Side-chain replacements in a minibinder against a nuclear pore complex subunit

The target was a protein annotated as a nuclear pore complex subunit from Bacteroidota, possibly a single domain of it.

Target sequence: MPLKTLLIEKTRQTPFIHFIPEEGLFKIGGRSIPENTFAFYEPVIAWLEDYVKDPAKVTVFEVHLEYFNTSSSKFILELFRKLQQVKNVSGSEFEVIWFYDKDDEEMMETGEDYRDLTGIPFKIVEA

Starting binder sequence: MTELELFIEPQERPFRRLVSRIKRRLERAAEEDEEIAPYVDDEGDEKDFYLFLMSVALERFAALQ

Predicted starting complex, target first:
Amino acid sequence: MPLKTLLIEKTRQTPFIHFIPEEGLFKIGGRSIPENTFAFYEPVIAWLEDYVKDPAKVTVFEVHLEYFNTSSSKFILELFRKLQQVKNVSGSEFEVIWFYDKDDEEMMETGEDYRDLTGIPFKIVEA
Amino acid sequence: MTELELFIEPQERPFRRLVSRIKRRLERAAEEDEEIAPYVDDEGDEKDFYLFLMSVALERFAALQ
């Protein structure tokens, strides 16, 4: 059974999630301060576990967050690491694009810290 | 100090910097919008993040061998 697009609408406390498996285009945006961070992210991670078994040739994960809490930071890293598993499939590639709004040095530096701490190749782009 | 320790040790300061920045930003957002009360980050959440990040660092180190 083909994997369906994962779509979660944003709320004041949770980001939108829009993962299009046939395009390899994956987006998370908005705010991430869920009341129960595990409950929010667990289905996203479970979906990704199926995706990485037969991924698109190129998977791009776009991140555009206004703010998030520390528990979300861990799950965001889990998303990066799970998606990176697409590289276990020969010829499949993975890229992160970390967006920051104009003049938002704090979010730009946050992306730089994630890149440095993970070794994952990030493009850090002004939105 | 082992090669592993030399690879891991520099991660501490950037990690603390990242967590501090995330917390400060959330606190400011809560000051500007009363409906967005910051959820108190659990000390366990911070430790879980650190441990997971260190597992990433271990995998990176192993790949260089």

All structures and binding outcomes described here were computed, and none was measured.

The first mutant, D48R, was predicted to bind about as tightly as the starting design, which remained the baseline. In the binder's second helix, D48 had only grazed target K74. The longer arginine packed against that lysine, and binder D41 gained a hydrogen bond to the backbone of target S71. Placing one positive charge beside another may have offset any benefit from these contacts.

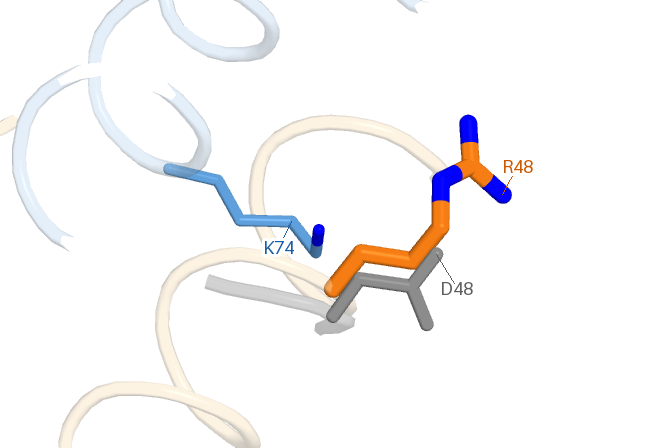
D48R beside target K74, with the old side chain in gray, the new one in orange and the target's residues in blue. Here and below, any dashes link polar atoms that lie close in one sampled model; the discussion ignores those that don't recur across predictions.

With L53F, also in the second helix, the binder was predicted to bind more tightly, and this mutant became the baseline. Both leucine and phenylalanine rested on target L117, but the ring offers a broader nonpolar surface and may have filled the space better. Binder V56 also came to pack on target L77, and binder Y39 gained a hydrogen bond to target E35.

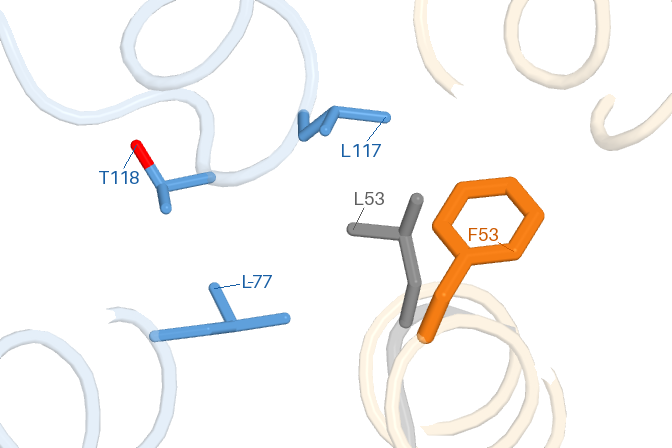
L53F with target L77, L117 and T118.

L26M, in the first helix, left predicted binding essentially unchanged and was not kept. The leucine had touched target Y67 and N69, while the flexible methionine reached I33 and F68 as well. Elsewhere, binder P14 gained packing on target D116 and L117, and binder R17 formed a salt bridge with D116. Binder Y39, however, lost its hydrogen bond to target Q13, and binder R60 left target T118. The gains and losses may have cancelled.

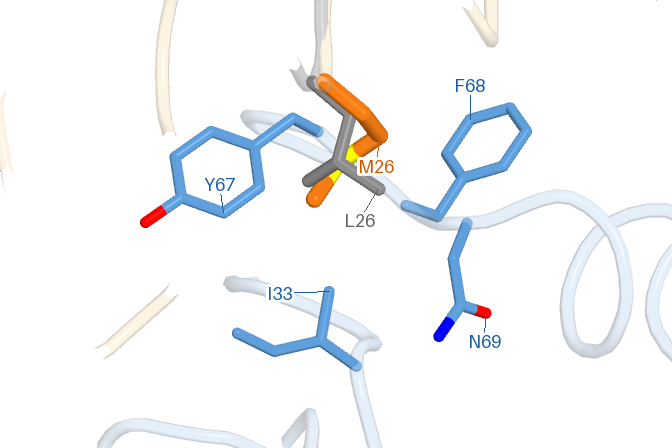
L26M with target I33, Y67, F68 and N69.

The mutant D41S was predicted to bind much as the baseline did and was set aside. From the loop between the binder's helices, D41 had packed on target N69 and T70 and formed hydrogen bonds to the side chain and backbone of T70. Serine held no lasting contact. Exposed polar groups can bond to water instead, which may explain why these interactions were dispensable.

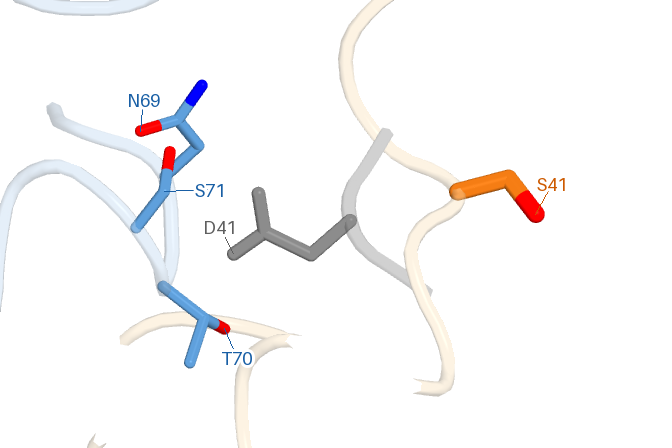
D41S near target N69, T70 and S71.

For I36L, in the same loop, the prediction showed no real change, and the baseline stood. Leucine packed on target I33 and Y67 just as isoleucine had. The two side chains are equal in size and similarly hydrophobic, and this patch seemed indifferent to where the branch lay.

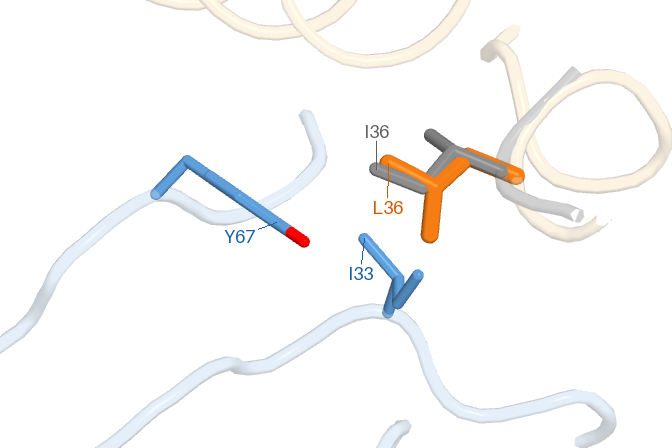
I36L against target I33 and Y67.

F53R was predicted to bind more weakly, so phenylalanine was retained. Arginine lost the packing on target L117 and found no steady partner, and the binder shifted on the target. Binder F15 now met target S73, K74 and L77, but binder R25 left target Y67. The salt bridge from binder D33 to target R12 and the hydrogen bond from binder Y39 to target E35 also disappeared. Together, leucine, phenylalanine and arginine suggested that position 53 needed a nonpolar side chain, probably because a charge is costly to bury against a leucine.

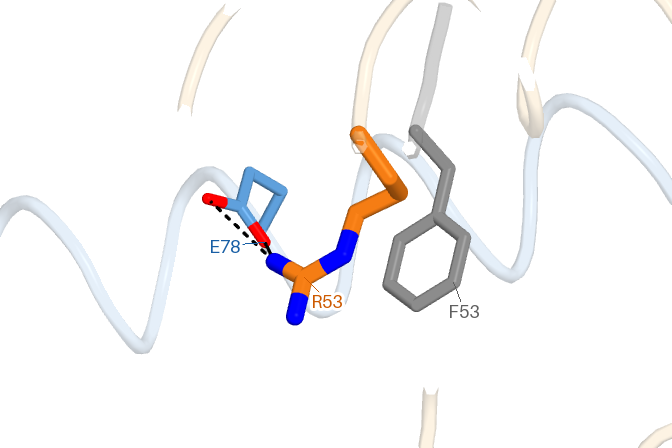
F53R with target E78, the old binder laid onto the new pose.

Predicted binding stayed level with F15W, a replacement in the first helix that was not carried forward. Tryptophan lay on target L117 as phenylalanine had. Binder P14 gained contact with L117, while binder V56 lost target L77 and binder Y39 lost its hydrogen bond to target Q13. The larger ring was accommodated but reached no new partner.

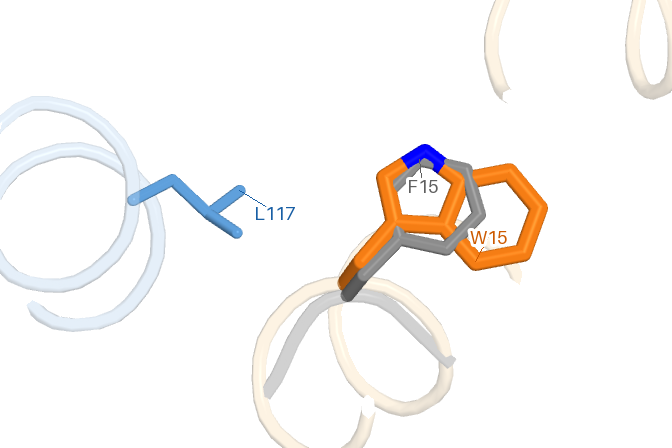
F15W beside target L117.

The loop mutant I36V was predicted to bind neither more tightly nor more weakly, and isoleucine stayed. Valine, though a carbon shorter, still reached target I33 and Y67, while binder Y39 lost its hydrogen bond to target Q13. Along with the leucine result, this implied that branched aliphatic side chains were largely interchangeable here.

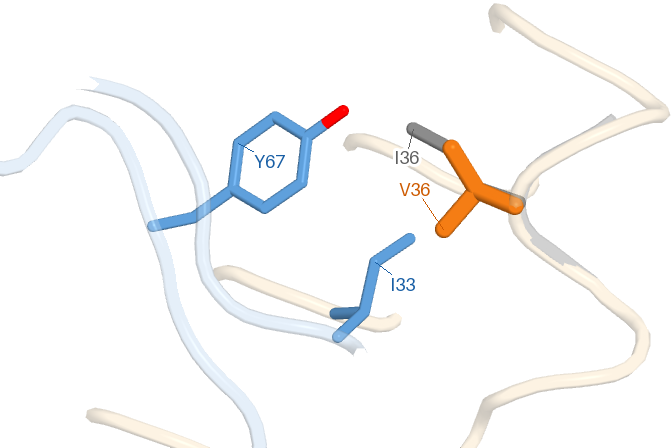
I36V against target I33 and Y67.

D33N made little difference to predicted binding and was also left behind. The aspartate, in the binder's loop, had formed a salt bridge with target R12, whereas the similarly sized but neutral asparagine made no stable contact. Binder Y39 gave up its hydrogen bond to target Q13 and formed a backbone hydrogen bond to target N69. The salt bridge apparently contributed little, perhaps because binder E35 also paired with R12 in the starting design.

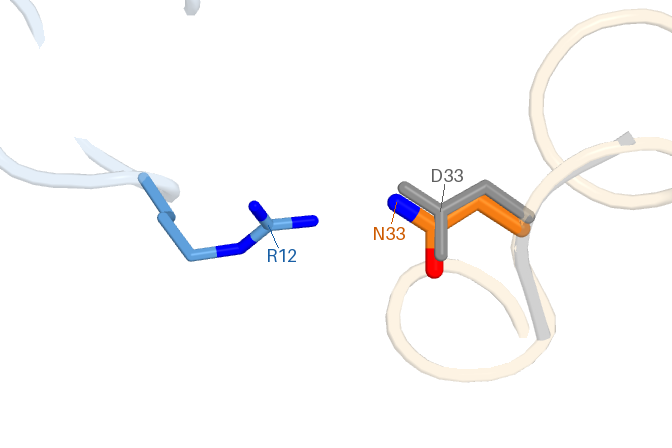
D33N near target R12.

The baseline was preferred to K23F, which was predicted to bind more weakly. In the first helix, the lysine had only brushed target T70, and the phenylalanine packed against it. That added contact did not explain the decline. One possibility is that a rigid hydrophobic ring suited this partly polar site less well than a flexible, charged chain.

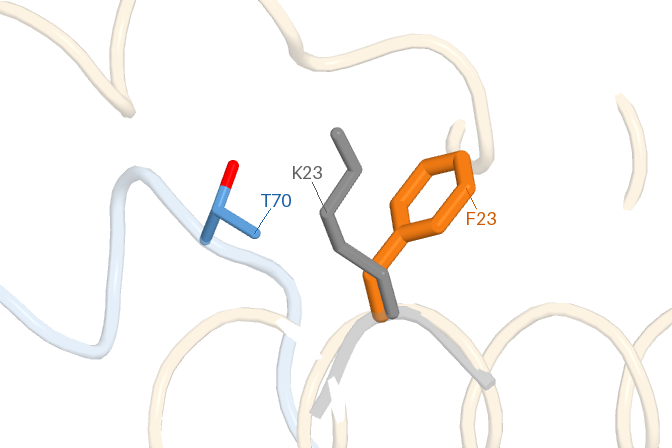
K23F beside target T70.

D33Y was predicted to bind far more weakly and was discarded. The aspartate's salt bridge to target R12 could not form with tyrosine, and the mutant could not be placed on the target with any confidence. Since asparagine had given up the same bridge harmlessly, lost charge was an unlikely cause. The bulky ring may instead have crowded the site or disturbed the shape of the binder's loop.

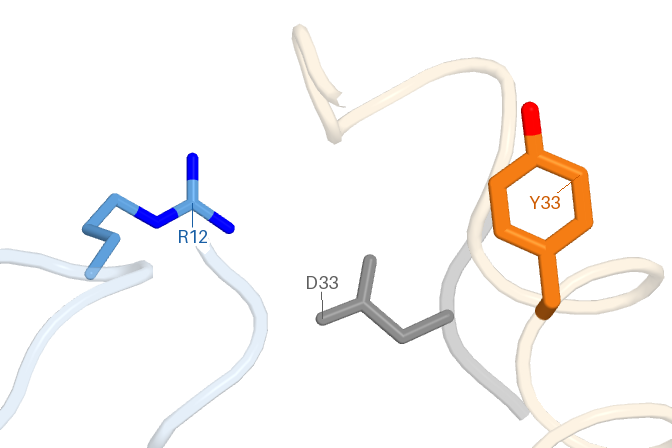
D33Y near target R12, the mutant laid onto the earlier design's pose.

With R17N, in the first helix, predicted binding was about the same, and the baseline was unchanged. Arginine had formed a salt bridge with target D113, which the shorter asparagine scarcely reached. Binder Y39 also lost its hydrogen bond to target E35. Binder R21 had paired with D113 from the start, so R17 may have been partly redundant.

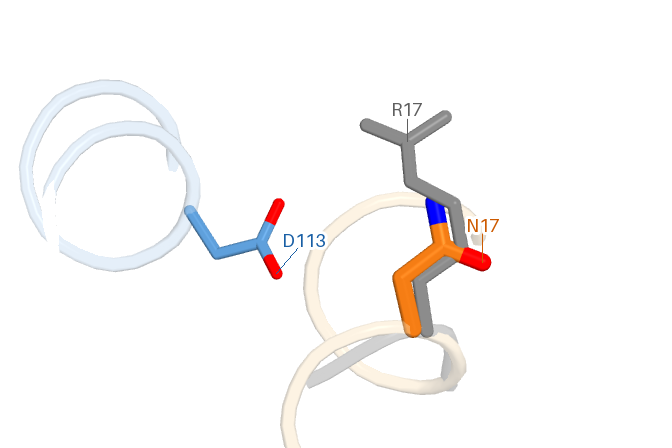
R17N near target D113.

D48E was predicted to bind on a par with the baseline and was not adopted. The longer glutamate turned a glancing contact with target K74 into a salt bridge, while binder Y39 lost its hydrogen bond to target E35. Neither arginine nor glutamate had changed the outcome at position 48, which suggested a solvent-exposed site where charge counted for little.

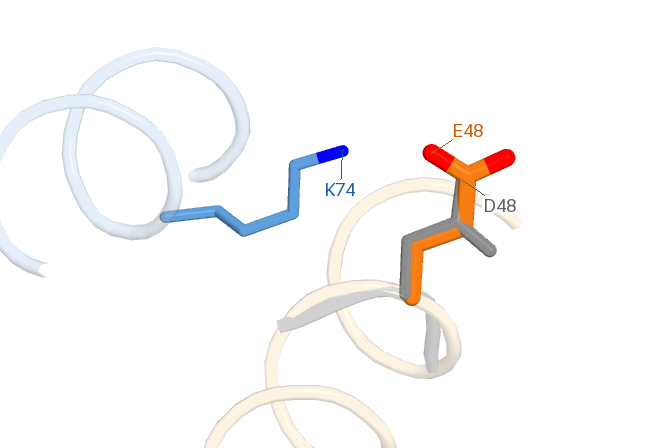
D48E beside target K74.

F52L, in the second helix, was predicted to bind more tightly and joined L53F in the new baseline. Phenylalanine had packed on target K74, L77, E78 and R81. Leucine kept K74, L77 and E78 but not R81, which also lost contact with binder V56. The contact losses did not account for the improvement. A smaller aliphatic side chain may have fitted more comfortably against L77 and the carbon stems of its charged neighbours.

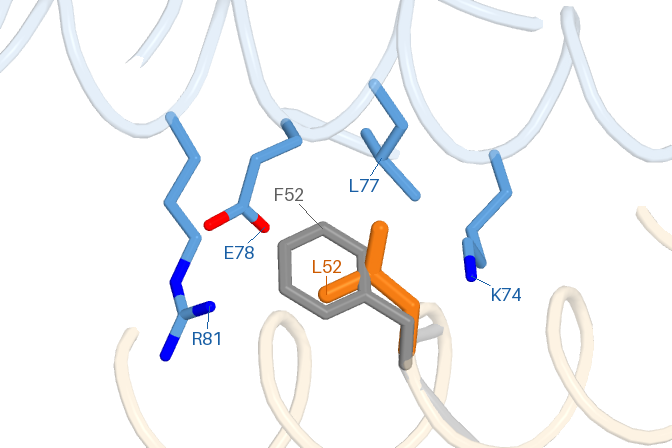
F52L among target K74, L77, E78 and R81.

The mutant D45H was predicted to bind more weakly than this baseline and was dropped. Early in the second helix, D45 had packed on target T70 and S71. Histidine made no steady contact, and the binder moved. Binder P14 gained contact with target D116, and binder F15 with target S73 and K74, but binder F49 left target T70 and binder Y39 lost both its packing and its hydrogen bond with target E35. The small, acidic aspartate may have helped seat this end of the helix in a way the larger ring could not.

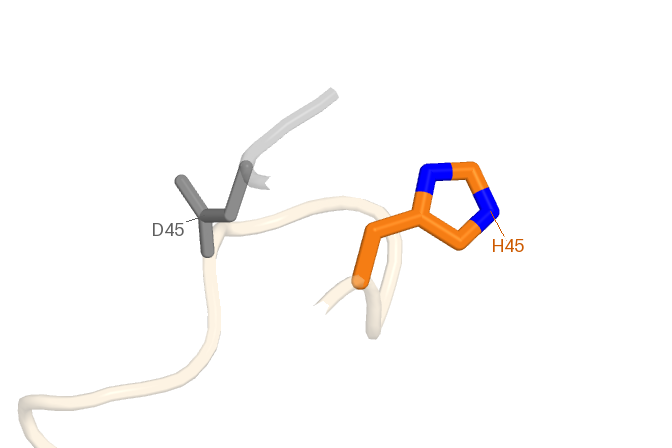
D45H, with the old binder laid onto the new pose and no target residue close enough to be drawn.

For P14I, the binder was predicted to bind more tightly, and the replacement was added to the baseline. Near the start of the first helix, proline had made only marginal contact with target D113. Isoleucine packed on D113, D116 and L117, plausibly extending the nonpolar cover that binder F53 gave to L117. Binder R17 also gained packing on D113, and binder S55 formed a hydrogen bond to target R81. Removing proline frees the backbone as well, so a change in local shape may have contributed.

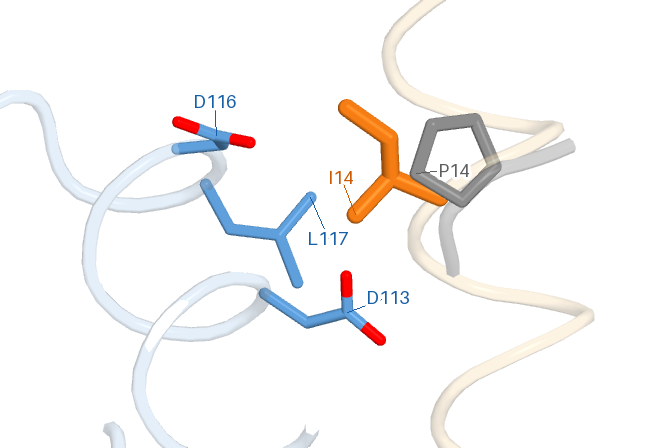
P14I with target D113, D116 and L117.

S55F was predicted to bind far more weakly, and serine was kept. In the second helix, S55 had been hydrogen-bonded to target R81, and with phenylalanine there no reliable binding arrangement emerged. That hydrogen bond had appeared only with P14I, so its loss alone seemed an insufficient explanation. More likely the ring was too large for the space beside the target helix carrying R81.

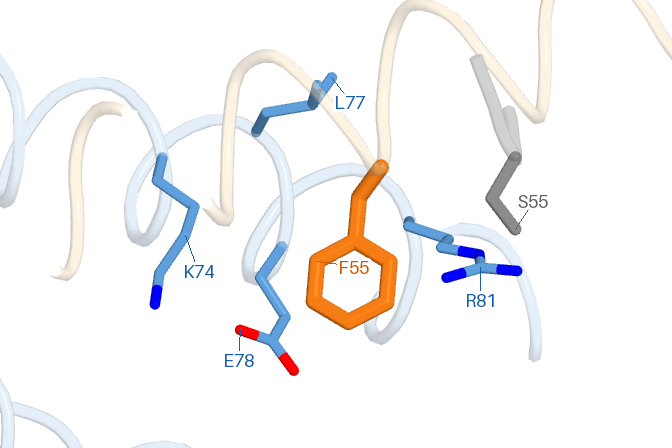
S55F with target K74, L77, E78 and R81, the mutant laid onto the earlier design's pose.

The best design overall was P14I+F52L+L53F. It was predicted to bind far more tightly than the starting design, and its interface was modelled with confidence. In this model, binder L52 and V56 both touched target R81 again.

Final binder sequence: MTELELFIEPQERIFRRLVSRIKRRLERAAEEDEEIAPYVDDEGDEKDFYLLFMSVALERFAALQ

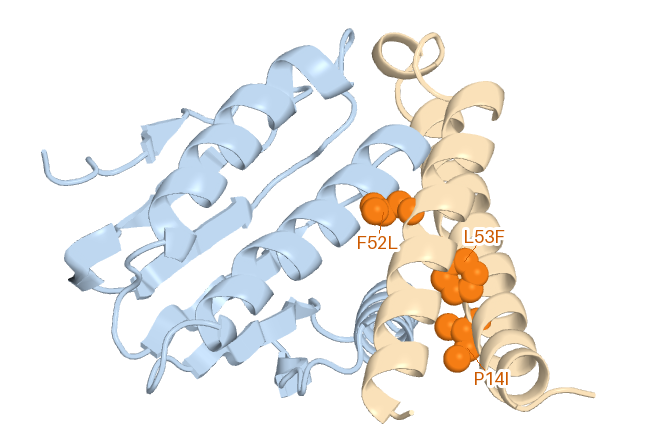
The whole final complex, with the target in pale blue, the binder in pale orange and the side chains that differ from the start as orange spheres.

The predictions favored well-fitted nonpolar side chains around target L117 and L77: isoleucine at binder position 14, phenylalanine at 53 and leucine rather than phenylalanine at 52, with binder F49 and V56 also lying on L77. A second patch, around target I33, Y67 and F68, was covered by binder I22, L26, A29 and I36. It accepted methionine at 26 and leucine or valine at 36 without predicted gain. Binder L18 packed on target T110, D113 and Y114.

Complementary charges accompanied this packing. Binder R21, R25 and R28 faced the acidic target residues D104, E106, E109 and D113, binder E35 paired with target R12, and binder E59 with target R81. Binder Y39 and R60 added packing and hydrogen bonds. These positions were never replaced, so their importance was inferred from the models alone. The polar contacts varied at binder positions 17, 41 and 48 had little predicted effect.

The predictions favored keeping small polar residues at binder positions 33, 45 and 55, and lysine at 23. They argued against the rings tried at those positions and against arginine at 53. On this target, the fit of a side chain was a better guide to predicted binding than the number of residues it touched.